# Nanobody mutations against an HTH LytTR-type domain-containing protein

The target is an HTH LytTR-type domain-containing protein from Bacillales.

Target sequence: MIRVGLVDDERLDLEKMVAIMKQIEGVEMVFATQSSEEAYREIKKNEIIFIERTGRTTTIVTTGEKYTTYQTLNELEKKLVERDFFRSHRSFIINIHYVKNFSLYTKHSYLVSFYQTKDTAMMSKEKMEEFQAKYF

Starting nanobody, numbered sequentially along the chain: QVQLVESGGGLVQAGGSLRLSCAASGSISNYLGMGWYRQAPGKQRELVAAIFITGSTKYADSVKGRFTISRDNAKNTVYLQMNSLKPGDTAVYYCNLVPVGLRGLERYWGQGTQVTVSS

Computed backbone of the complex, before any changes:
Amino acid sequence: MIRVGLVDDERLDLEKMVAIMKQIEGVEMVFATQSSEEAYREIKKNEIIFIERTGRTTTIVTTGEKYTTYQTLNELEKKLVERDFFRSHRSFIINIHYVKNFSLYTKHSYLVSFYQTKDTAMMSKEKMEEFQAKYF
Amino acid sequence: QVQLVESGGGLVQAGGSLRLSCAASGSISNYLGMGWYRQAPGKQRELVAAIFITGSTKYADSVKGRFTISRDNAKNTVYLQMNSLKPGDTAVYYCNLVPVGLRGLERYWGQGTQVTVSS
């Protein structure tokens, strides 16, 4: 796995750069813009399915590509103000529109499966109760 | 496509009992829960009872100890046993189902069944 951190700004064609990086095997892309508003617009073009924190990195799984950032889930929650996102676990945020199924994993947790990806997320028992109360 | 068919409503004296049933039909793979809401004239629709995929239940404070929700998974049917009915329980009772396994979480509602509790 190779991270990609990029910085530069409006001088570059962000769509062309993203397309080039998608062709590189084993690469996880990070945001590449001087503007956080522009970064959010690019992510929204590829709808987010779920977000996972592993160690010091956060992976954003979308209907298109995966993106990597050092932002924490707490920071990302503040930026994901829409009702469609739910913090399902200390390490996961899910998009409820892509949830396919819940399956028992342990007596304290559930696996969450999604449309359009084979990757799974987790829902803790406490968050399942909160989820039910919120969306039922 | 899911259809919900409610039954069991009617007129009953205060202190009496009724049992509501709601059968779900159609293509259902999984669901978050099934339950009952009610709406009295001039009021907002409110949750009465729910039973979730985990088996857990939830009740409105006003019905705790008097109402019991249960489920028959083989028939995709939920029941609401209503005991010690009060005139304040008079409302149209709606069954709902929130499925999972479709794109997104979409609520389905029954047509409603009238419960009238006379004093």
């Amino acid at each position: 796995m190779i991270r990609v951190g990029l910085v530069d700004d409006e001088r570059l064609d962000l769509e062309k750069m993203v397309a080039i990086m998608k062709q590189i095997e084993g690469v996880e892309m990070v945001f590449a813009t001087q503007s956080s508003e522009e970064a959010y617009r690019e992510i929204k073009k590829n709808e987010i399915i779920f977000i996972e924190r592993t160690g010091r990195t956060t992976t954003i799984v979308t209907t298109g590509e995966k993106y990597t950032t050092y932002q924490t889930l707490n920071e990302l929650e503040k930026k994901l103000v829409e009702r469609d996102f739910f913090r399902s676990h200390r390490s996961f945020i899910i998009n409820i529109h892509y949830v396919k199924n819940f399956s028992l994993y342990t007596k304290h947790s559930y696996l969450v499966s999604f449309y359009q990806t084979k990757d799974t997320a987790m829902m803790s028992k406490e968050k399942m109760e909160e989820f039910q109360a919120k969306y039922f | 496509q899911v259809q919900l068919v409610e039954s069991g409503g009617g007129l009953v004296q205060a202190g009496g009992s009724l049992r509501l049933s709601c059968a779900a039909s159609g293509s259902i793979s999984n669901y978050l829960g099934m339950g009952w809401y009610r709406q009295a004239p001039g009021k907002q629709r409110e949750l009465v009872a729910a039973i979730f995929i985990t088996g857990s239940t939830k009740y409105a404070d006003s019905v705790k100890g008097r109402f019991t929700i249960s489920r028959d998974n083989a028939k995709n049917t939920v029941y609401l046993q209503m005991n010690s009915l009060k005139p304040g329980d008079t409302a149209v009772y709606y069954c709902n189902l929130v499925p999972v396994g479709l794109r997104g979480l979409e609520r389905y509602w029954g047509q409603g069944t009238q419960v009238t509790v006379s004093s």

All structures and effects here are computed rather than measured, and come from comparing predicted interfaces.

## CDR1 and its neighbouring loops

Mutant 1. If I introduce Asn30→Gln in the binder's CDR1, does predicted binding go down?

Result: No, it goes up sharply. Asn30 hydrogen-bonds to target Asn101, whereas Gln30 bonds to the backbone of target Phe102, probably because the extra methylene extends the amide's reach. Binder Ile53 also settles against Phe102 and Ser56 bonds to target Gln132, while Thr54 leaves target Tyr110. This mutant becomes the reference, the best design so far, on which further mutations are made.

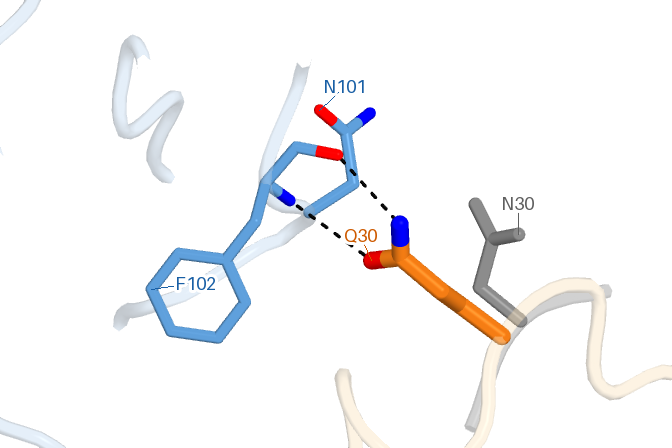
Asn30→Gln beside target Asn101 and Phe102, with the old side chain gray, the new one orange and target residues blue. The close-ups each come from a single predicted structure, whose polar contacts are dashed; the discussion ignores those that don't recur across predictions.

Mutant 2. Are Leu32→Gln in CDR1 and Val100→Tyr in CDR3 together a help, a hindrance, or neither?

Result: A large predicted hindrance. In the reference, Leu32 lies against target Phe131, Gln132 and Tyr135, and Val100 against target Phe102. The mutant cannot be placed reliably, so its contacts are unknown. Added polarity at 32 or bulk at 100 could each disturb this largely aromatic surface.

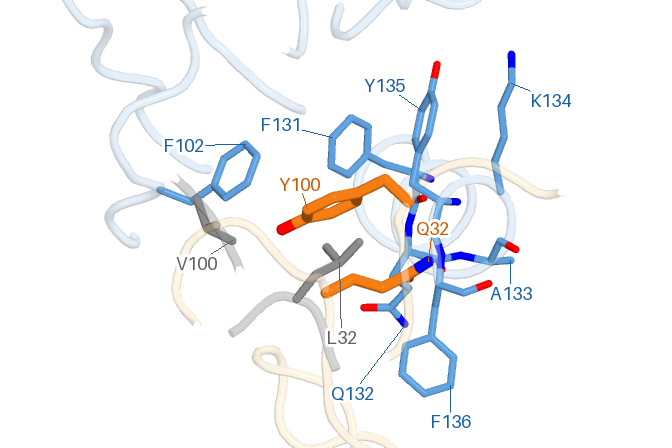
Leu32→Gln and Val100→Tyr laid onto the reference pose, near target Phe102, Phe131, Gln132 and Tyr135.

Mutant 3. How do Tyr31→Ile in CDR1 and Ile53→Leu in CDR2 affect the bound state?

Result: The modelled bound state is stabilised. Neither residue at 31 holds a lasting target contact. Position 53 trades packing against target Phe102 and Met128 for a hydrogen bond from its backbone to Gln132. Binder Thr54 moves from target Met128 to bond with Glu129 and Gln132, although binder Ser56 and Gly101 lose their bonds to target Gln132 and Tyr115, respectively. CDR2 appears to reseat, but neither mutation can be credited alone. Both enter the reference.

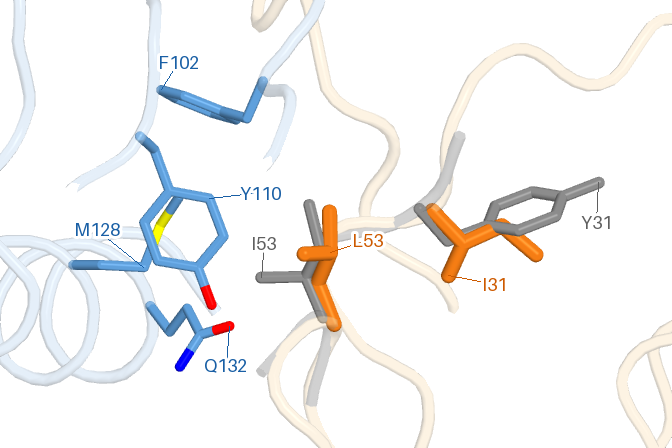
Ile53→Leu and Tyr31→Ile, with target Phe102, Tyr110, Met128 and Gln132.

## Where the three loops meet the target

Mutant 4. In what direction, if any, would Leu53→Gly in CDR2 and Gly101→Ala in CDR3 move binding?

Result: Downward, in the prediction. Gly53 loses the backbone bond to target Gln132, and binder Thr54 lets go of target Glu129. Ala101, like the glycine before it, only grazes the surface around target Val99. New packing by binder Val100 and Leu102 does not compensate. Glycine may loosen CDR2, though the pair leaves the cause open.

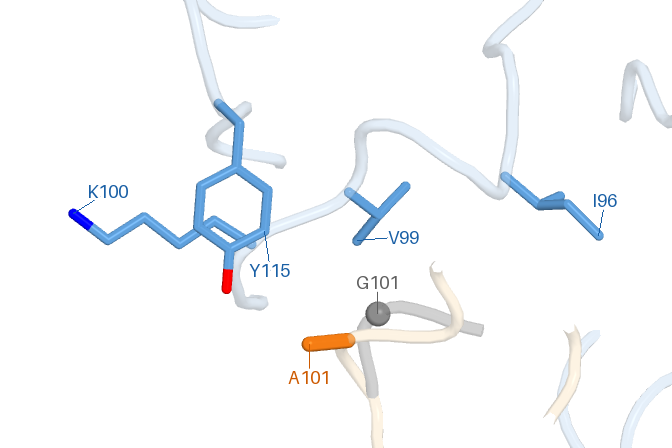
Gly101→Ala near target Ile96, Val99, Lys100 and Tyr115.

Mutant 5. Following Leu32→Val and Leu53→Gln, how does the binder compare with the reference?

Result: It is predicted to bind far worse. No trustworthy placement emerges. The shorter valine may fall short of target Phe131, Gln132 and Tyr135, or glutamine may unsettle the CDR2 backbone that bonds to Gln132.

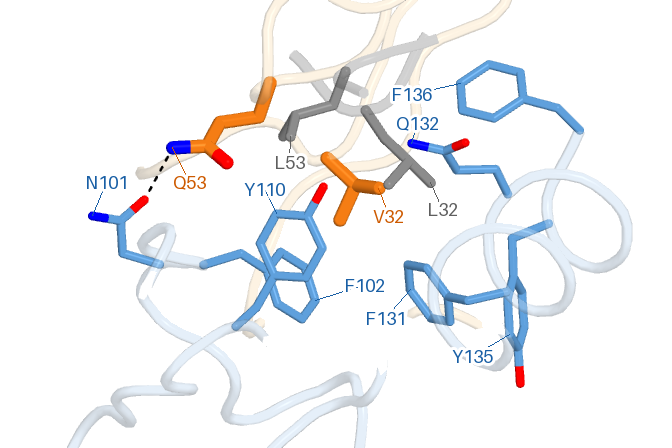
Leu32→Val and Leu53→Gln, with target Phe102, Phe131, Gln132 and Tyr135.

Mutant 6. After Leu53→Thr in CDR2 and Leu102→His in CDR3, how well does the nanobody bind?

Result: Much less well than before, by prediction. Position 102 skims target His97 either way. Thr53 loses the bond to target Gln132 and merely brushes Asn101, while binder Thr54 loses its hold on target Glu129 and its backbone bond to Gln132. This points toward CDR2 without proving it responsible.

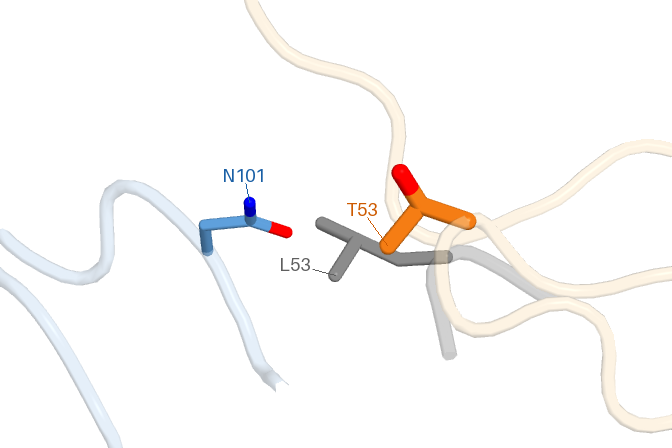
Leu53→Thr near target Asn101, with the old binder laid onto the new pose.

Mutant 7. If I introduce Leu102→Gly alone, does predicted binding go down?

Result: No, it holds about steady. Leu102 hardly reaches target His97, and glycine has only glancing contact with His97, Val99 and Tyr115. The side chain seems to contribute little. The reference keeps leucine.

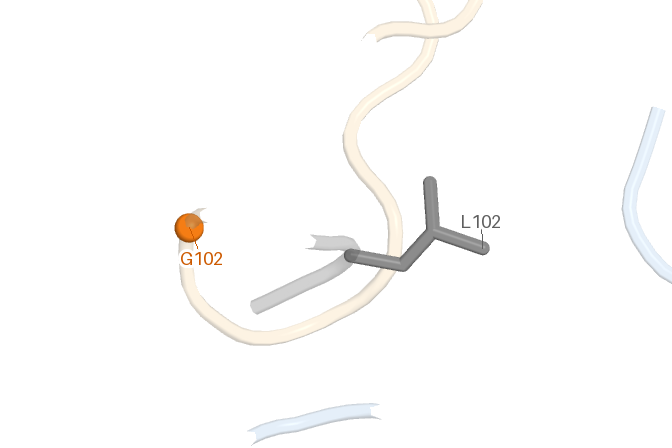
Leu102→Gly with the old binder laid onto the new pose and no target residue near enough to draw.

## The target's Phe102 strand and Glu129 helix

Mutant 8. What is the verdict on Gln30→Arg in CDR1: help, hindrance, or neither?

Result: A severe hindrance to computed binding. Arg30 still rests against target Asn101 and now hydrogen-bonds to it, but the bond to the Phe102 backbone disappears. Binder Thr54 shifts from target Glu129 toward Met128. Asparagine and arginine both bond to Asn101 and both trail glutamine, suggesting that the backbone is the more valuable partner.

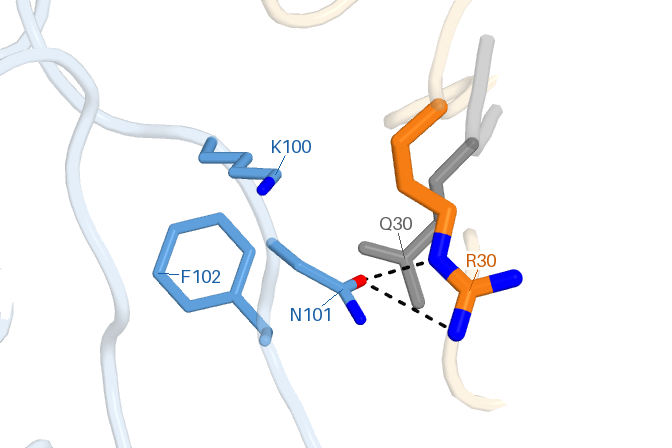
Gln30→Arg beside target Lys100, Asn101 and Phe102.

Mutant 9. How would you characterise the impact of Leu53→Asn on the bound state?

Result: The predicted bound state is strongly destabilised. Asn53 gives up the bond to target Gln132 and only skirts Asn101 and Phe102. Binder Gln30 and Thr54 lose their bonds to target Phe102 and Glu129, although Arg107 gains packing against target Tyr135. Asparagine is close to leucine in size, so its polarity may be what displaces the loop.

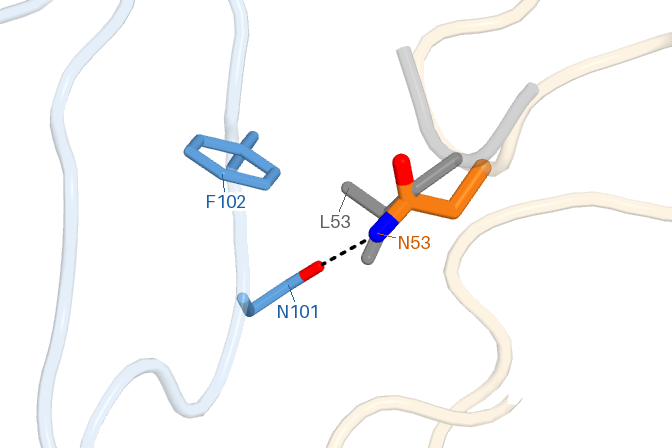
Leu53→Asn near target Asn101 and Phe102, with the old binder laid onto the new pose.

Mutant 10. Which way, if any, would Ser56→Thr in CDR2 move binding?

Result: Predicted binding stays roughly put. Both residues hydrogen-bond to target Glu129, presumably through the hydroxyl they share, and the extra methyl adds no evident benefit. Ser56 stays.

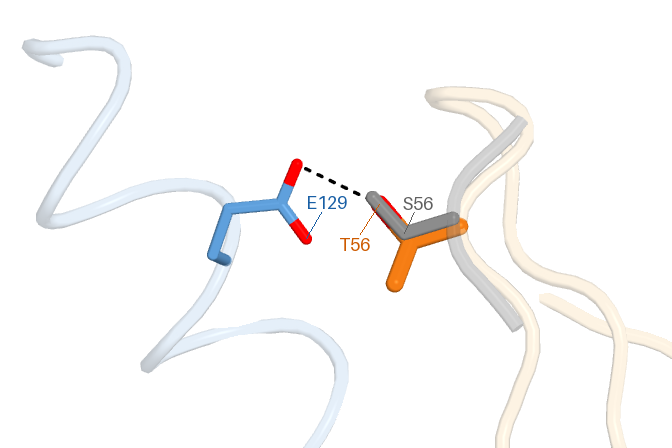
Ser56→Thr beside target Glu129.

## Around the target's C-terminal helix

Mutant 11. With Val98→Gly and Leu105→Ile in CDR3, how does the binder compare with the reference?

Result: It is expected to bind worse. Val98 packs against target Phe136, which glycine scarcely reaches. Ile105 keeps target Tyr135 but exchanges Ile96 for Phe131, and target Phe102 loses binder Val100 while gaining Leu53. Reduced hydrophobic cover for Phe136 is a plausible cause, but neither mutation is tested alone.

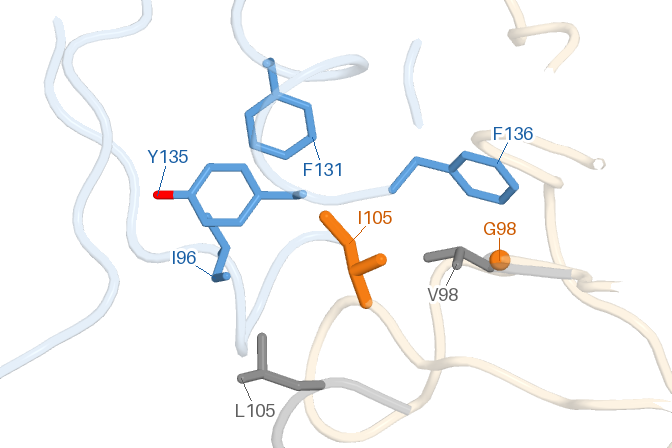
Leu105→Ile and Val98→Gly near target Ile96, Phe131, Tyr135 and Phe136, with the old binder laid onto the new pose.

Mutant 12. After Leu53→Asp, how well does the nanobody bind?

Result: Far less well, the prediction says. Asp53 loses the backbone bond to target Gln132 and finds no stable partner. Binder Gln30 and Thr54 again lose their bonds to target Phe102 and Glu129, and Leu32 comes off target Gln132. A carboxylate may be poorly suited to this partly hydrophobic surface, though neutral asparagine also fares badly, so charge is unlikely to be the whole explanation.

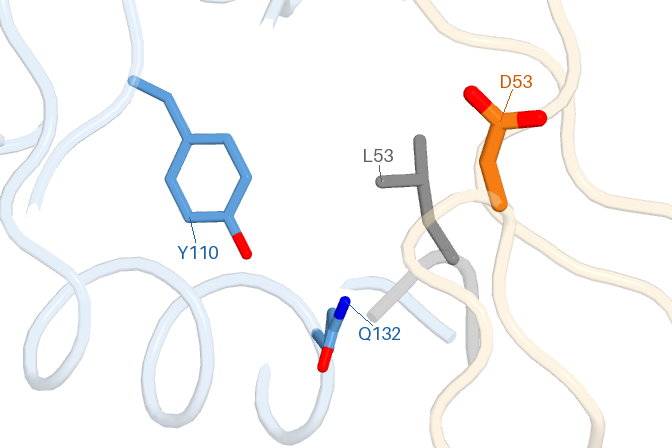
Leu53→Asp with target Tyr110 and Gln132.

Mutant 13. If I introduce Thr54→Met in CDR2, does predicted binding go down?

Result: Yes, it drops. Thr54 both packs against and hydrogen-bonds to target Glu129 and Gln132. Methionine, longer and lacking a hydroxyl, lies against target Tyr110 instead. Binder Leu53 and Ser56 also lose their bonds to the helix, suggesting that threonine anchors this polar network.

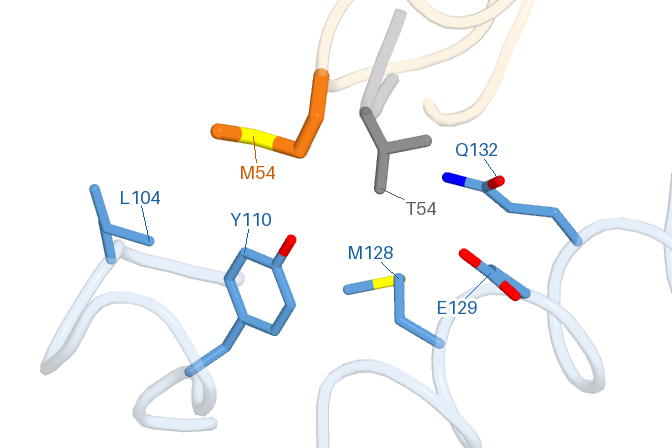
Thr54→Met among target Tyr110, Met128, Glu129 and Gln132.

## Along CDR3

Mutant 14. Is Glu106→Pro in CDR3 a help, a hindrance, or neither?

Result: A help to predicted binding. Neither residue makes a persistent target contact, so direct interactions do not explain the gain. Elsewhere, the backbone of binder Gly101 bonds to target Tyr115, Val100 meets target Asn101, and Thr54 meets target Met128. Proline may restrain the loop in a useful shape, or removing the charge may matter. Pro106 joins the reference.

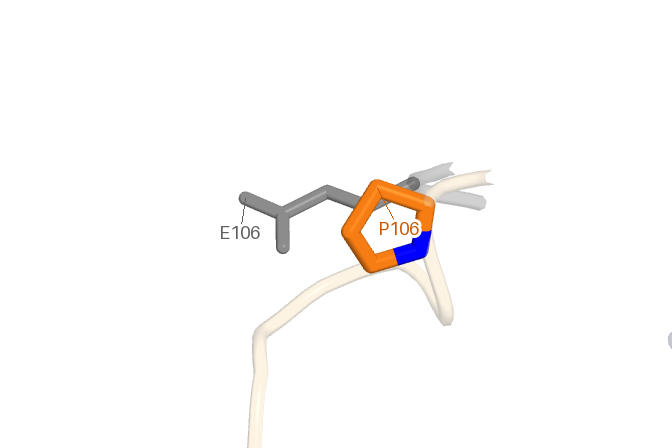
Glu106→Pro, with no target residue close enough to draw.

Mutant 15. What does Arg103→Tyr in CDR3 do to the bound state?

Result: Its computed stability is essentially unaltered. Tyrosine gives up arginine's salt bridge to target Glu47 but keeps the packing against His97. The salt bridge therefore seems dispensable, at least with an aromatic replacement. The reference keeps Arg103.

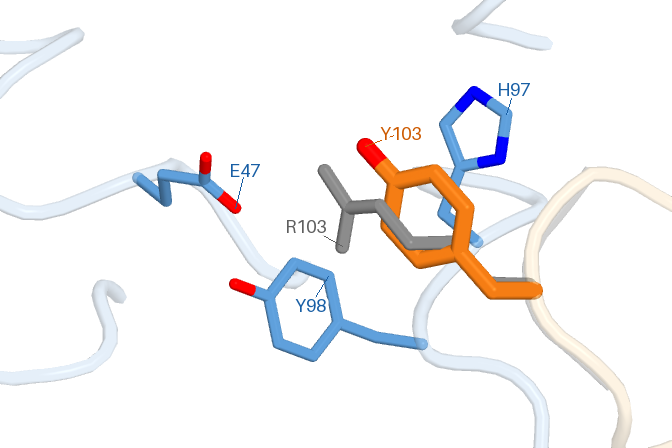
Arg103→Tyr with target Glu47, His97 and Tyr98.

## The whole interface

The best design is mutant 14, carrying Asn30→Gln, Tyr31→Ile, Ile53→Leu and Glu106→Pro. Its interface is modelled with confidence, and it is predicted to bind far better than the starting nanobody.

Final sequence: QVQLVESGGGLVQAGGSLRLSCAASGSISQILGMGWYRQAPGKQRELVAAIFLTGSTKYADSVKGRFTISRDNAKNTVYLQMNSLKPGDTAVYYCNLVPVGLRGLPRYWGQGTQVTVSS

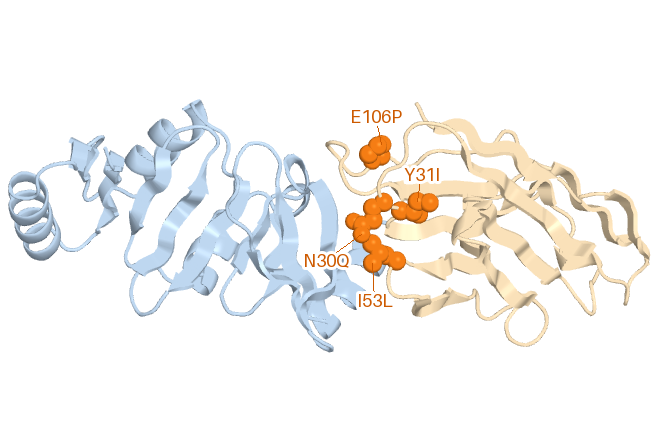
The final complex, with the target pale blue, the binder pale orange and side chains that differ from the start as orange spheres.

The predictions favor a binder that holds both the target's Phe102 strand and its C-terminal helix. Glutamine at binder position 30 reaches the strand's backbone. In CDR2, leucine at 53, threonine at 54 and a small hydroxyl residue at 56 support hydrogen bonds to target Glu129 and Gln132. Hydrophobic binder residues, notably Leu32, Phe52, Val98, Val100 and Leu105, cover target Phe102, Phe131, Tyr135 and Phe136, although their individual contributions are not isolated. In CDR3, proline is preferred to glutamate at 106, while 102 tolerates glycine and 103 tolerates tyrosine.

The predictions disfavor asparagine or arginine at 30, polar or acidic replacements at 53, and methionine at 54. With less certainty, because those mutations come in pairs, they also argue against shrinking the hydrophobic side chains or making them more polar.